Researcher: The target is a nuclear transport factor 2 family protein from Negativicutes, possibly a single domain of it. The site spans a helix, several strands and nearby loops.

Target sequence: MPAVEAAAVQAGATSNREATSVLADKLALKELVDTFSILADEKNGIAQEALFTKDAVVENYSDGKLMTSLTGRENIGKAFDDFLKTQDVVYHINGQQVVDIKGNTATGTSYCYVVLISTQNGRQVKRSGGTRYHDTYVKQDGKWLIKKRMADFVWTEYGDLPLTKQEG

Starting minibinder, 85 residues: MSLTEKHLIEFIEFFEKAIEKLKDGTITNEEVNNEVVKKLNEAFEFLYLAFVDEEDISEEVEELKEKLKEARKEAYDAIDEWLKQ

Modelled complex:
């Protein structure tokens, strides 16, 4: 039955291409959010611009309250670059990510454990916490970008690192 | 009143109250470590993230921004004095 066999082969090939495309998209979306964190640890908010759509939005929530909203990838990159460069240490560990892909759009939830160490008023301050991102992504010209990021600072812990007075 | 302006006022009011409690000794170790230090860092991050385009900041908002910077410094100084007690 050549026509039946040919139809089965075509259906199988289409299913394999769809599964491969979804797998590739999932891997690319993981790399996208991991690259965001790597660039943050390099304190390079300007380089993070390339991860966002031109008109992207980032919202930062603390205790369920919207604290800041940044619109436009240049504004996002500048704000992050300015902030990151105030830190002595930036360290992100990304965890689980779950995405829902619908063609060239996707949504996702991803987790990040973050540590920031800065010197404020002559005192080292360690901020650590769990951040949950609720992201909207779009694929443009074969590249996944962040269109919207809702960063929820789920918990935060602060500790001072001792500052030792230097004897002159 | 803008969202940014509301946050500035809320931070300033928080630090004014915290400074009073630090100075009169009615603040607990838990309050300092879990509330005041948290607010000090949140205000620090806010000052960088909320003002990326400063060309459109009104004179009133700029005054609040400077007042918040001073309130943060006063709160740190009050913590340092409180630790000596």
């Amino acid at each position: 039955m050549p026509a039946v066999e040919a139809a089965a082969v075509q259906a199988g090939a289409t299913s394999n291409r769809e599964a491969t495309s979804v797998l590739a998209d999932k891997l690319a979306l993981k790399e996208l959010v991991d690259t965001f964190s790597i660039l943050a640890d390099e304190k390079n908010g300007i380089a993070q611009e390339a991860l966002f759509t031109k008109d992207a939005v980032v919202e930062n929530y603390s205790d369920g309250k919207l604290m800041t909203s940044l619109t436009g990838r240049e504004n996002i990159g500048k704000a992050f670059d300015d902030f990151l460069k105030t830190q002595d240490v930036v360290y992100h560990i990304n965890g689980q990510q779950v995405v829902d892909i619908k063609g060239n759009t996707a949504t996702g939830t991803s987790y990040c454990y973050v540590v920031l160490i800065s010197t404020q008023n002559g005192r080292q301050v360690k901020r650590s916490g769990g951040t949950r991102y609720h992201d909207t992504y779009v694929k443009q010209d074969g590249k996944w970008l962040i269109k919207k990021r809702m960063a929820d600072f789920v918990w935060t812990e602060y500790g001072d690192l001792p500052l030792t007075k230097q004897e002159g | 009143m803008s969202l940014t302006e509301k946050h500035l006022i809320e931070f300033i009011e928080f630090f004014e109250k915290a400074i009073e409690k630090l100075k009169d000794g009615t603040i607990t170790n838990e309050e300092v470590n879990n509330e005041v230090v948290k607010k000090l860092n949140e205000a620090f991050e806010f000052l960088y993230l909320a003002f990326v385009d400063e060309e459109d900041i009104s004179e009133e908002v700029e005054e609040l921004k400077e007042k918040l910077k001073e309130a943060r410094k006063e709160a740190y100084d009050a913590i340092d004095e409180w630790l000596k007690q």

Modeller: The structures here are models, so every effect on binding is a prediction, not a measurement. The binder's second helix makes most of the contacts, flanked by its first and third. Each step mutates the incumbent, the best design so far.

Researcher: What does tyrosine 48 to isoleucine do in the binder's second helix?

Modeller: The modelled interface improves, giving a new incumbent. Tyr48 lies against the target's Asp82, Phe83 and Thr86, while Ile48 keeps only Asp82 and Phe83. A compact, branched hydrophobic group may fit this helical surface better, though the contacts alone don't explain the gain.

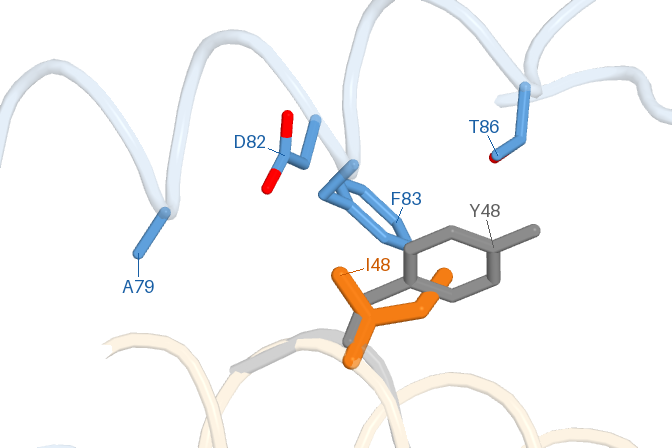
Tyrosine 48 to isoleucine near Asp82, Phe83 and Thr86, with the old side chain gray, the new one orange and target residues blue. In every panel, a dashed line is a polar contact in that particular model; a bond that most other predictions lack is treated as absent in the text.

Researcher: And tyrosine 76 to tryptophan, in the third helix?

Modeller: Predicted binding is stronger, and Trp76 joins Ile48 in the incumbent. Tyrosine rests on the target's Asn121, whereas tryptophan also covers Gln120, Arg123 and Val125. Its broader ring probably buries more of that surface. The binder's Asn41 also gains a hydrogen bond to the target's Tyr158.

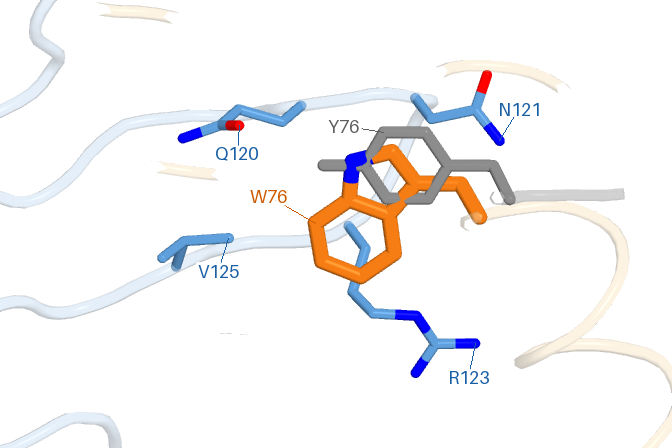
Tyrosine 76 to tryptophan beside the target's Gln120, Asn121, Arg123 and Val125.

Researcher: What about isoleucine 48 to leucine?

Modeller: The modelled interface deteriorates, so Ile48 stays. Leucine holds the target's Phe83 but loses Asp82. Since these side chains are equal in size and both hydrophobic, the branch position probably matters.

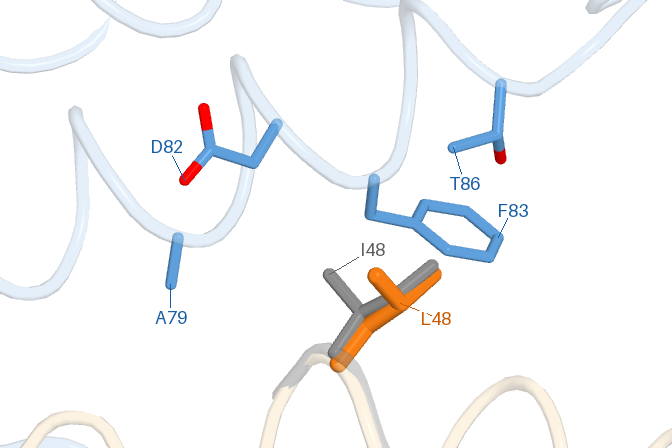
Isoleucine 48 to leucine near the target's Asp82 and Phe83.

Researcher: How does leucine 40 to isoleucine fare in the second helix?

Modeller: Predicted binding is unchanged, and the incumbent stands. Either residue only grazes the target's Gln120, so branching probably has little to influence here.

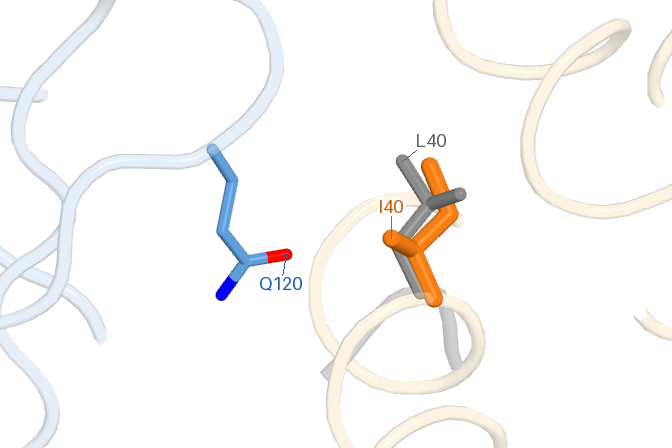
Leucine 40 to isoleucine near the target's Gln120.

Researcher: And asparagine 29 to aspartate, early in that helix?

Modeller: The modelled interface is about as good as before, and Asn29 is retained. It touches the target's Thr164 and hydrogen-bonds to the Lys165 backbone, while aspartate merely brushes both. These contacts seem dispensable, or are offset by a new backbone bond between the binder's Leu83 and the target's Gln166.

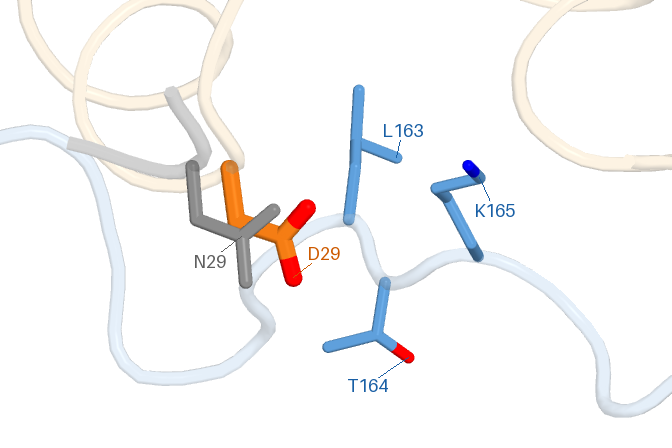
Asparagine 29 to aspartate beside the target's Leu163, Thr164 and Lys165.

Researcher: What happens with phenylalanine 11 to arginine, in the first helix?

Modeller: Predicted binding is much weaker, so the mutation is dropped. Phe11 lies against the target's Met67, which arginine hardly reaches. The binder's Leu3 and His7 also lose their hold on the target's Leu66 and Met67. A charged group is probably a poor substitute for a ring against methionine.

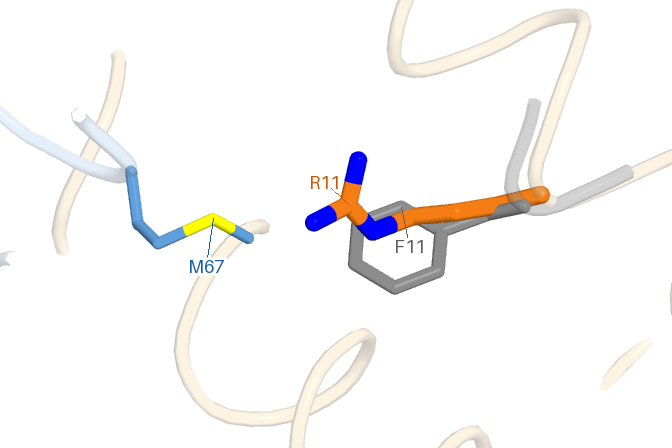
Phenylalanine 11 to arginine near the target's Met67.

Researcher: And phenylalanine 11 to leucine?

Modeller: Again the modelled interface deteriorates sharply, and Phe11 stays. Leucine makes no lasting target contact, and the binder's Leu3 leaves the target's Leu66. Hydrophobicity alone appears insufficient: both substitutions suggest that Met67 needs the ring's reach and flat face.

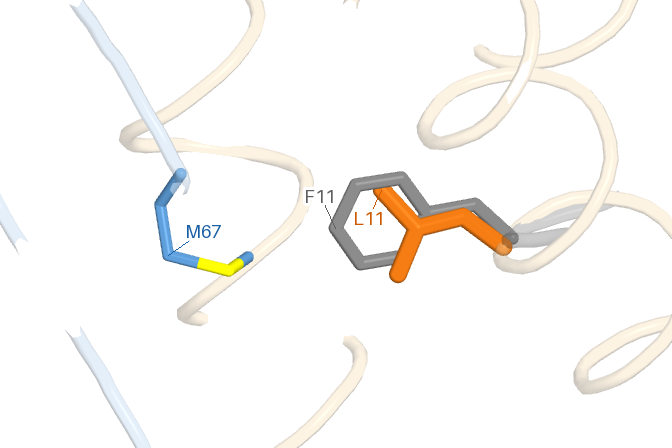
Phenylalanine 11 to leucine near the target's Met67.

Researcher: What does asparagine 33 to phenylalanine do in the second helix?

Modeller: Predicted binding is greatly reduced, leaving the incumbent in place. Asn33 nestles against the target's Pro162 and Leu163 and hydrogen-bonds to the Leu163 backbone. Phenylalanine cannot form that bond and only skims Pro162. The binder's Asn29, Val32 and Val37 lose contacts too, suggesting that the ring disturbs the fit along this target loop.

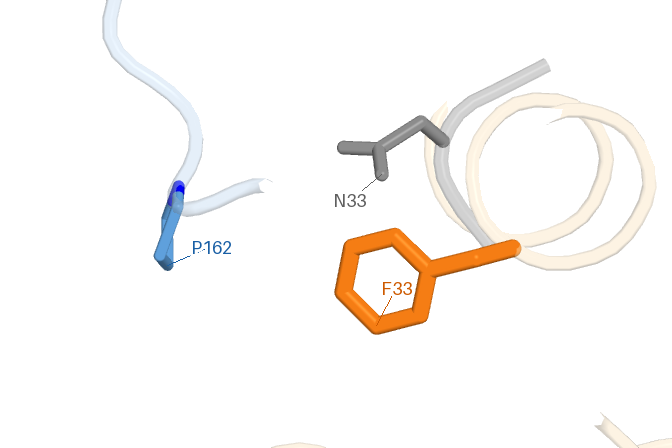
Asparagine 33 to phenylalanine near the target's Pro162, with the old binder laid onto the new pose.

Researcher: How about glutamate 45 to tyrosine, further along that helix?

Modeller: The modelled interface deteriorates greatly, so Glu45 stays. Glutamate touches the target's Phe83 and forms a salt bridge with Arg127. Tyrosine trades the bridge for contact with Gln87, Leu116 and Arg127, and hydrogen bonds to Gln87 and Ser118. Yet the binder's Leu3 and His7 lose contacts with the target's Leu66. The bulky ring may gain locally by shifting the whole binder.

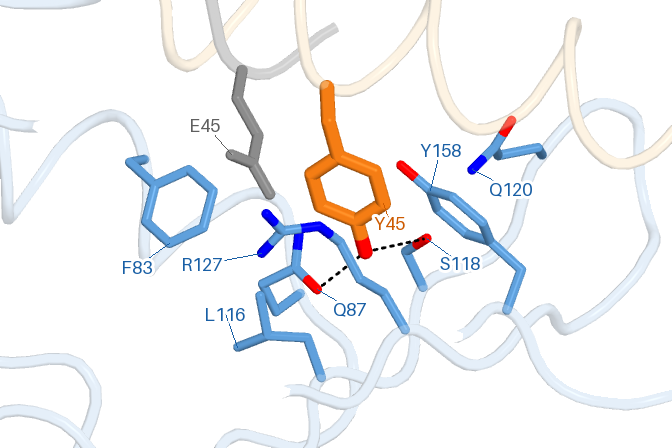
Glutamate 45 to tyrosine among the target's Phe83, Gln87, Leu116, Ser118 and Arg127.

Researcher: And valine 52 to alanine, in the loop after that helix?

Modeller: There is no real change in predicted binding, and Val52 remains. Valine meets the target's Lys78 and Ala79, and alanine only Ala79, so the lysine contact seems to add little.

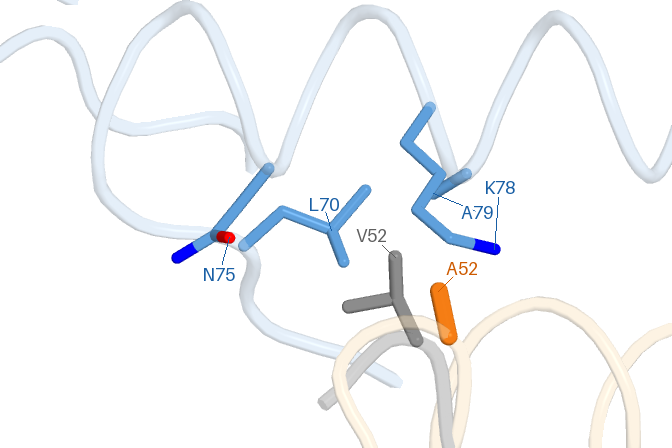
Valine 52 to alanine near the target's Lys78 and Ala79.

Researcher: What comes of histidine 7 to methionine, in the first helix?

Modeller: Predicted binding is weaker, so His7 is kept. It touches the target's Lys65 and Met67 and hydrogen-bonds to the Leu66 backbone. Methionine preserves only the Met67 contact, and the binder's Glu10 and Phe11 lose their partners. The hydrogen bond probably helps align this helix with the target strand.

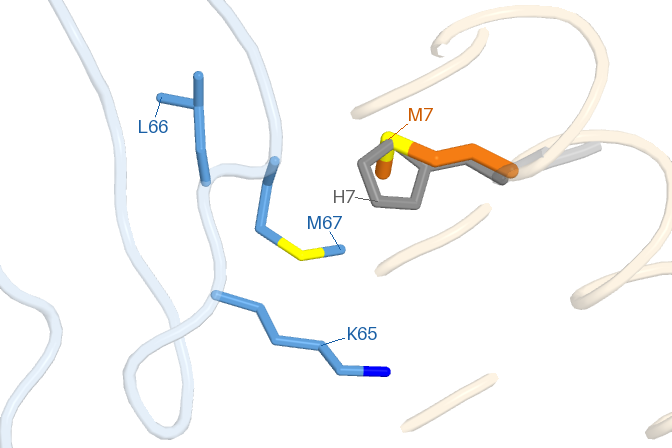
Histidine 7 to methionine beside the target's Lys65, Leu66 and Met67.

Researcher: And glutamate 10 to valine, one turn along?

Modeller: The modelled interface deteriorates, and the incumbent holds. Glu10 forms a salt bridge with the target's Lys65, whereas the short, uncharged valine finds no stable partner. Losing that charge pair is the likely cost.

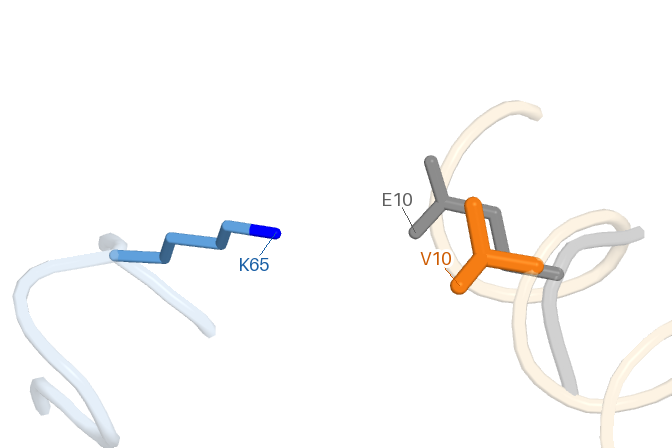
Glutamate 10 to valine near the target's Lys65.

Researcher: What about alanine 50 to phenylalanine, late in the second helix?

Modeller: Predicted binding is far weaker, so Ala50 stays. Alanine grazes the target's Thr68, and phenylalanine does no more than graze Met67 and Thr68. Meanwhile the binder's Leu3 and Phe46 lose contact with the target's Leu66 and Thr68, respectively. The added bulk may disrupt its neighbours' fit.

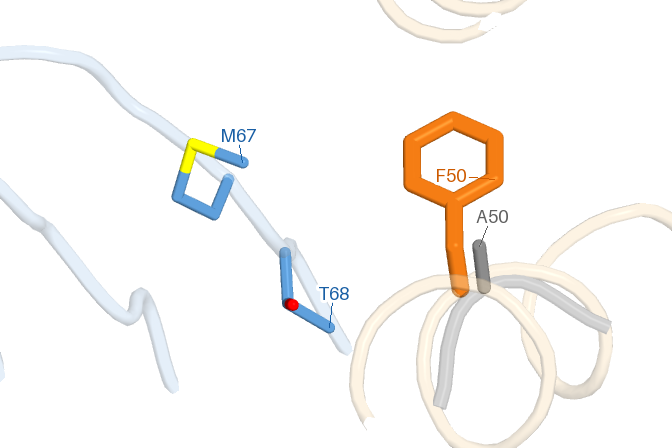
Alanine 50 to phenylalanine near the target's Met67 and Thr68.

Researcher: And glutamine 85 to asparagine, at the binder's C-terminus?

Modeller: Predicted binding is essentially the same, and Gln85 is retained. Both amides pass lightly by the target's Lys165 and Gln166, with asparagine also near Gly168. Side-chain length seems unimportant at this fringe.

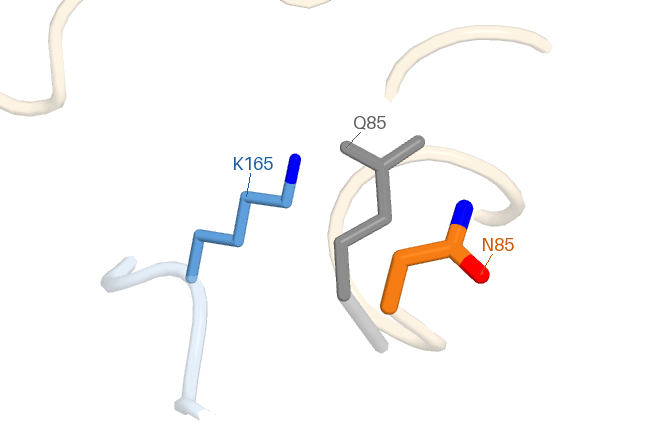
Glutamine 85 to asparagine near the target's Lys165.

Researcher: What does glutamate 45 to methionine do?

Modeller: The modelled interface improves, and Met45 enters the incumbent. It gives up the salt bridge with the target's Arg127, keeps Phe83 and reaches Phe153. A flexible, nonpolar chain probably suits these aromatic rings better than a charged one, without tyrosine's rigid bulk. Tyrosine also lacks the bridge, so that loss alone is unlikely to explain its result.

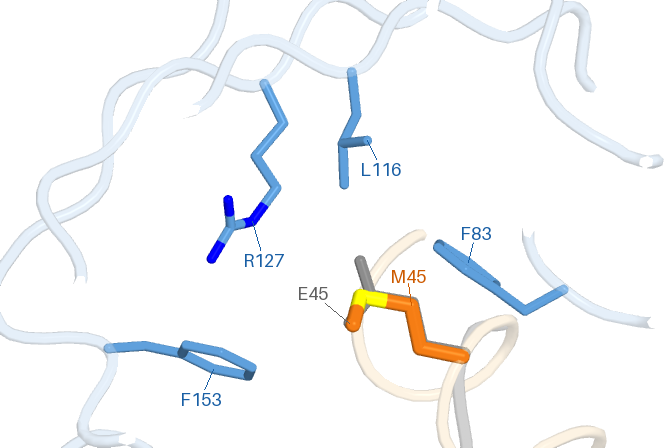
Glutamate 45 to methionine among the target's Phe83, Leu116, Arg127 and Phe153.

Researcher: And phenylalanine 44 to tyrosine, next door?

Modeller: Predicted binding is reduced by a wide margin, so Phe44 stays. Both rings lie against the target's Thr86 and Gln120, and tyrosine adds a hydrogen bond to Thr86. Elsewhere the binder's Asn41 and Val52 lose contacts, while His7 and Asn29 gain some. The hydroxyl may be costly to accommodate, but the contacts don't explain so large a drop.

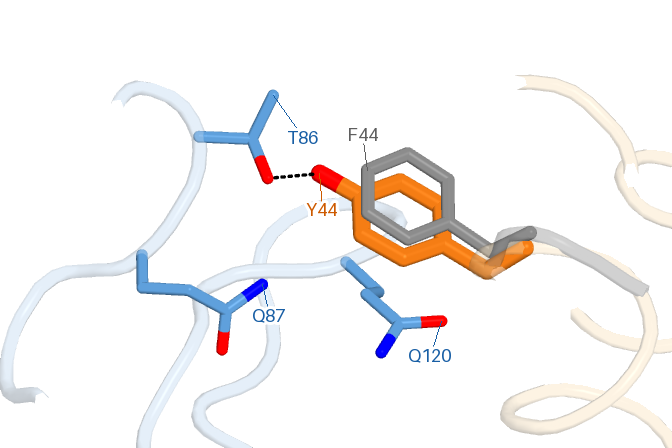
Phenylalanine 44 to tyrosine beside the target's Thr86, Gln87 and Gln120.

Researcher: Which design comes out best overall?

Modeller: The one carrying Ile48, Trp76 and Met45. Its predicted binding is much stronger than the starting design's, and its interface is modelled with confidence.

Final sequence: MSLTEKHLIEFIEFFEKAIEKLKDGTITNEEVNNEVVKKLNEAFMFLILAFVDEEDISEEVEELKEKLKEARKEAWDAIDEWLKQ

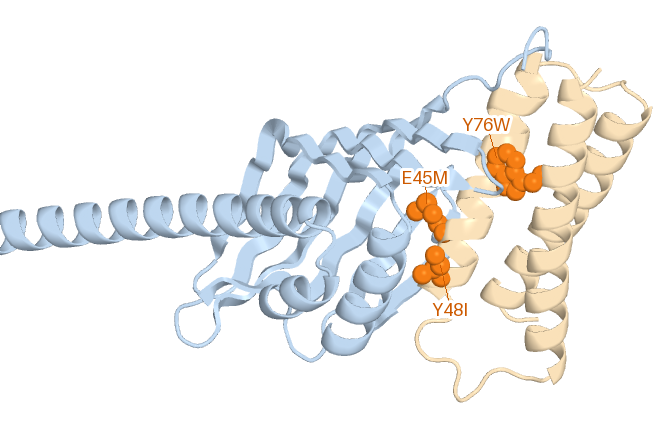
The final complex, with the target pale blue, the binder pale orange and side chains that differ from the start as orange spheres.

Researcher: So what does this target want from a binder?

Modeller: The predictions favor well-fitted hydrophobic side chains at the centre: methionine at binder position 45 against the target's Phe83 and Phe153, isoleucine at 48 against Asp82 and Phe83, and phenylalanine at 44 against Thr86 and Gln120. On the flanks they favor broad rings, with tryptophan at 76 covering Gln120, Asn121, Arg123 and Val125, and phenylalanine at 11 meeting Met67.

They also favor keeping the binder's polar anchors: His7 bonded to the target's Leu66 backbone, Glu10 paired with Lys65, and Asn33 bonded to the loop at Asp160 and Leu161 in the final model. Binder positions 29, 40, 52 and 85 tolerate the modest changes tried. The predictions argue against phenylalanine at 33 or 50, tyrosine at 44 or 45, leucine at 48 and replacing the ring at 11. On this surface, extra bulk or a new hydrogen bond appears worthwhile only if the rest of the binder stays seated.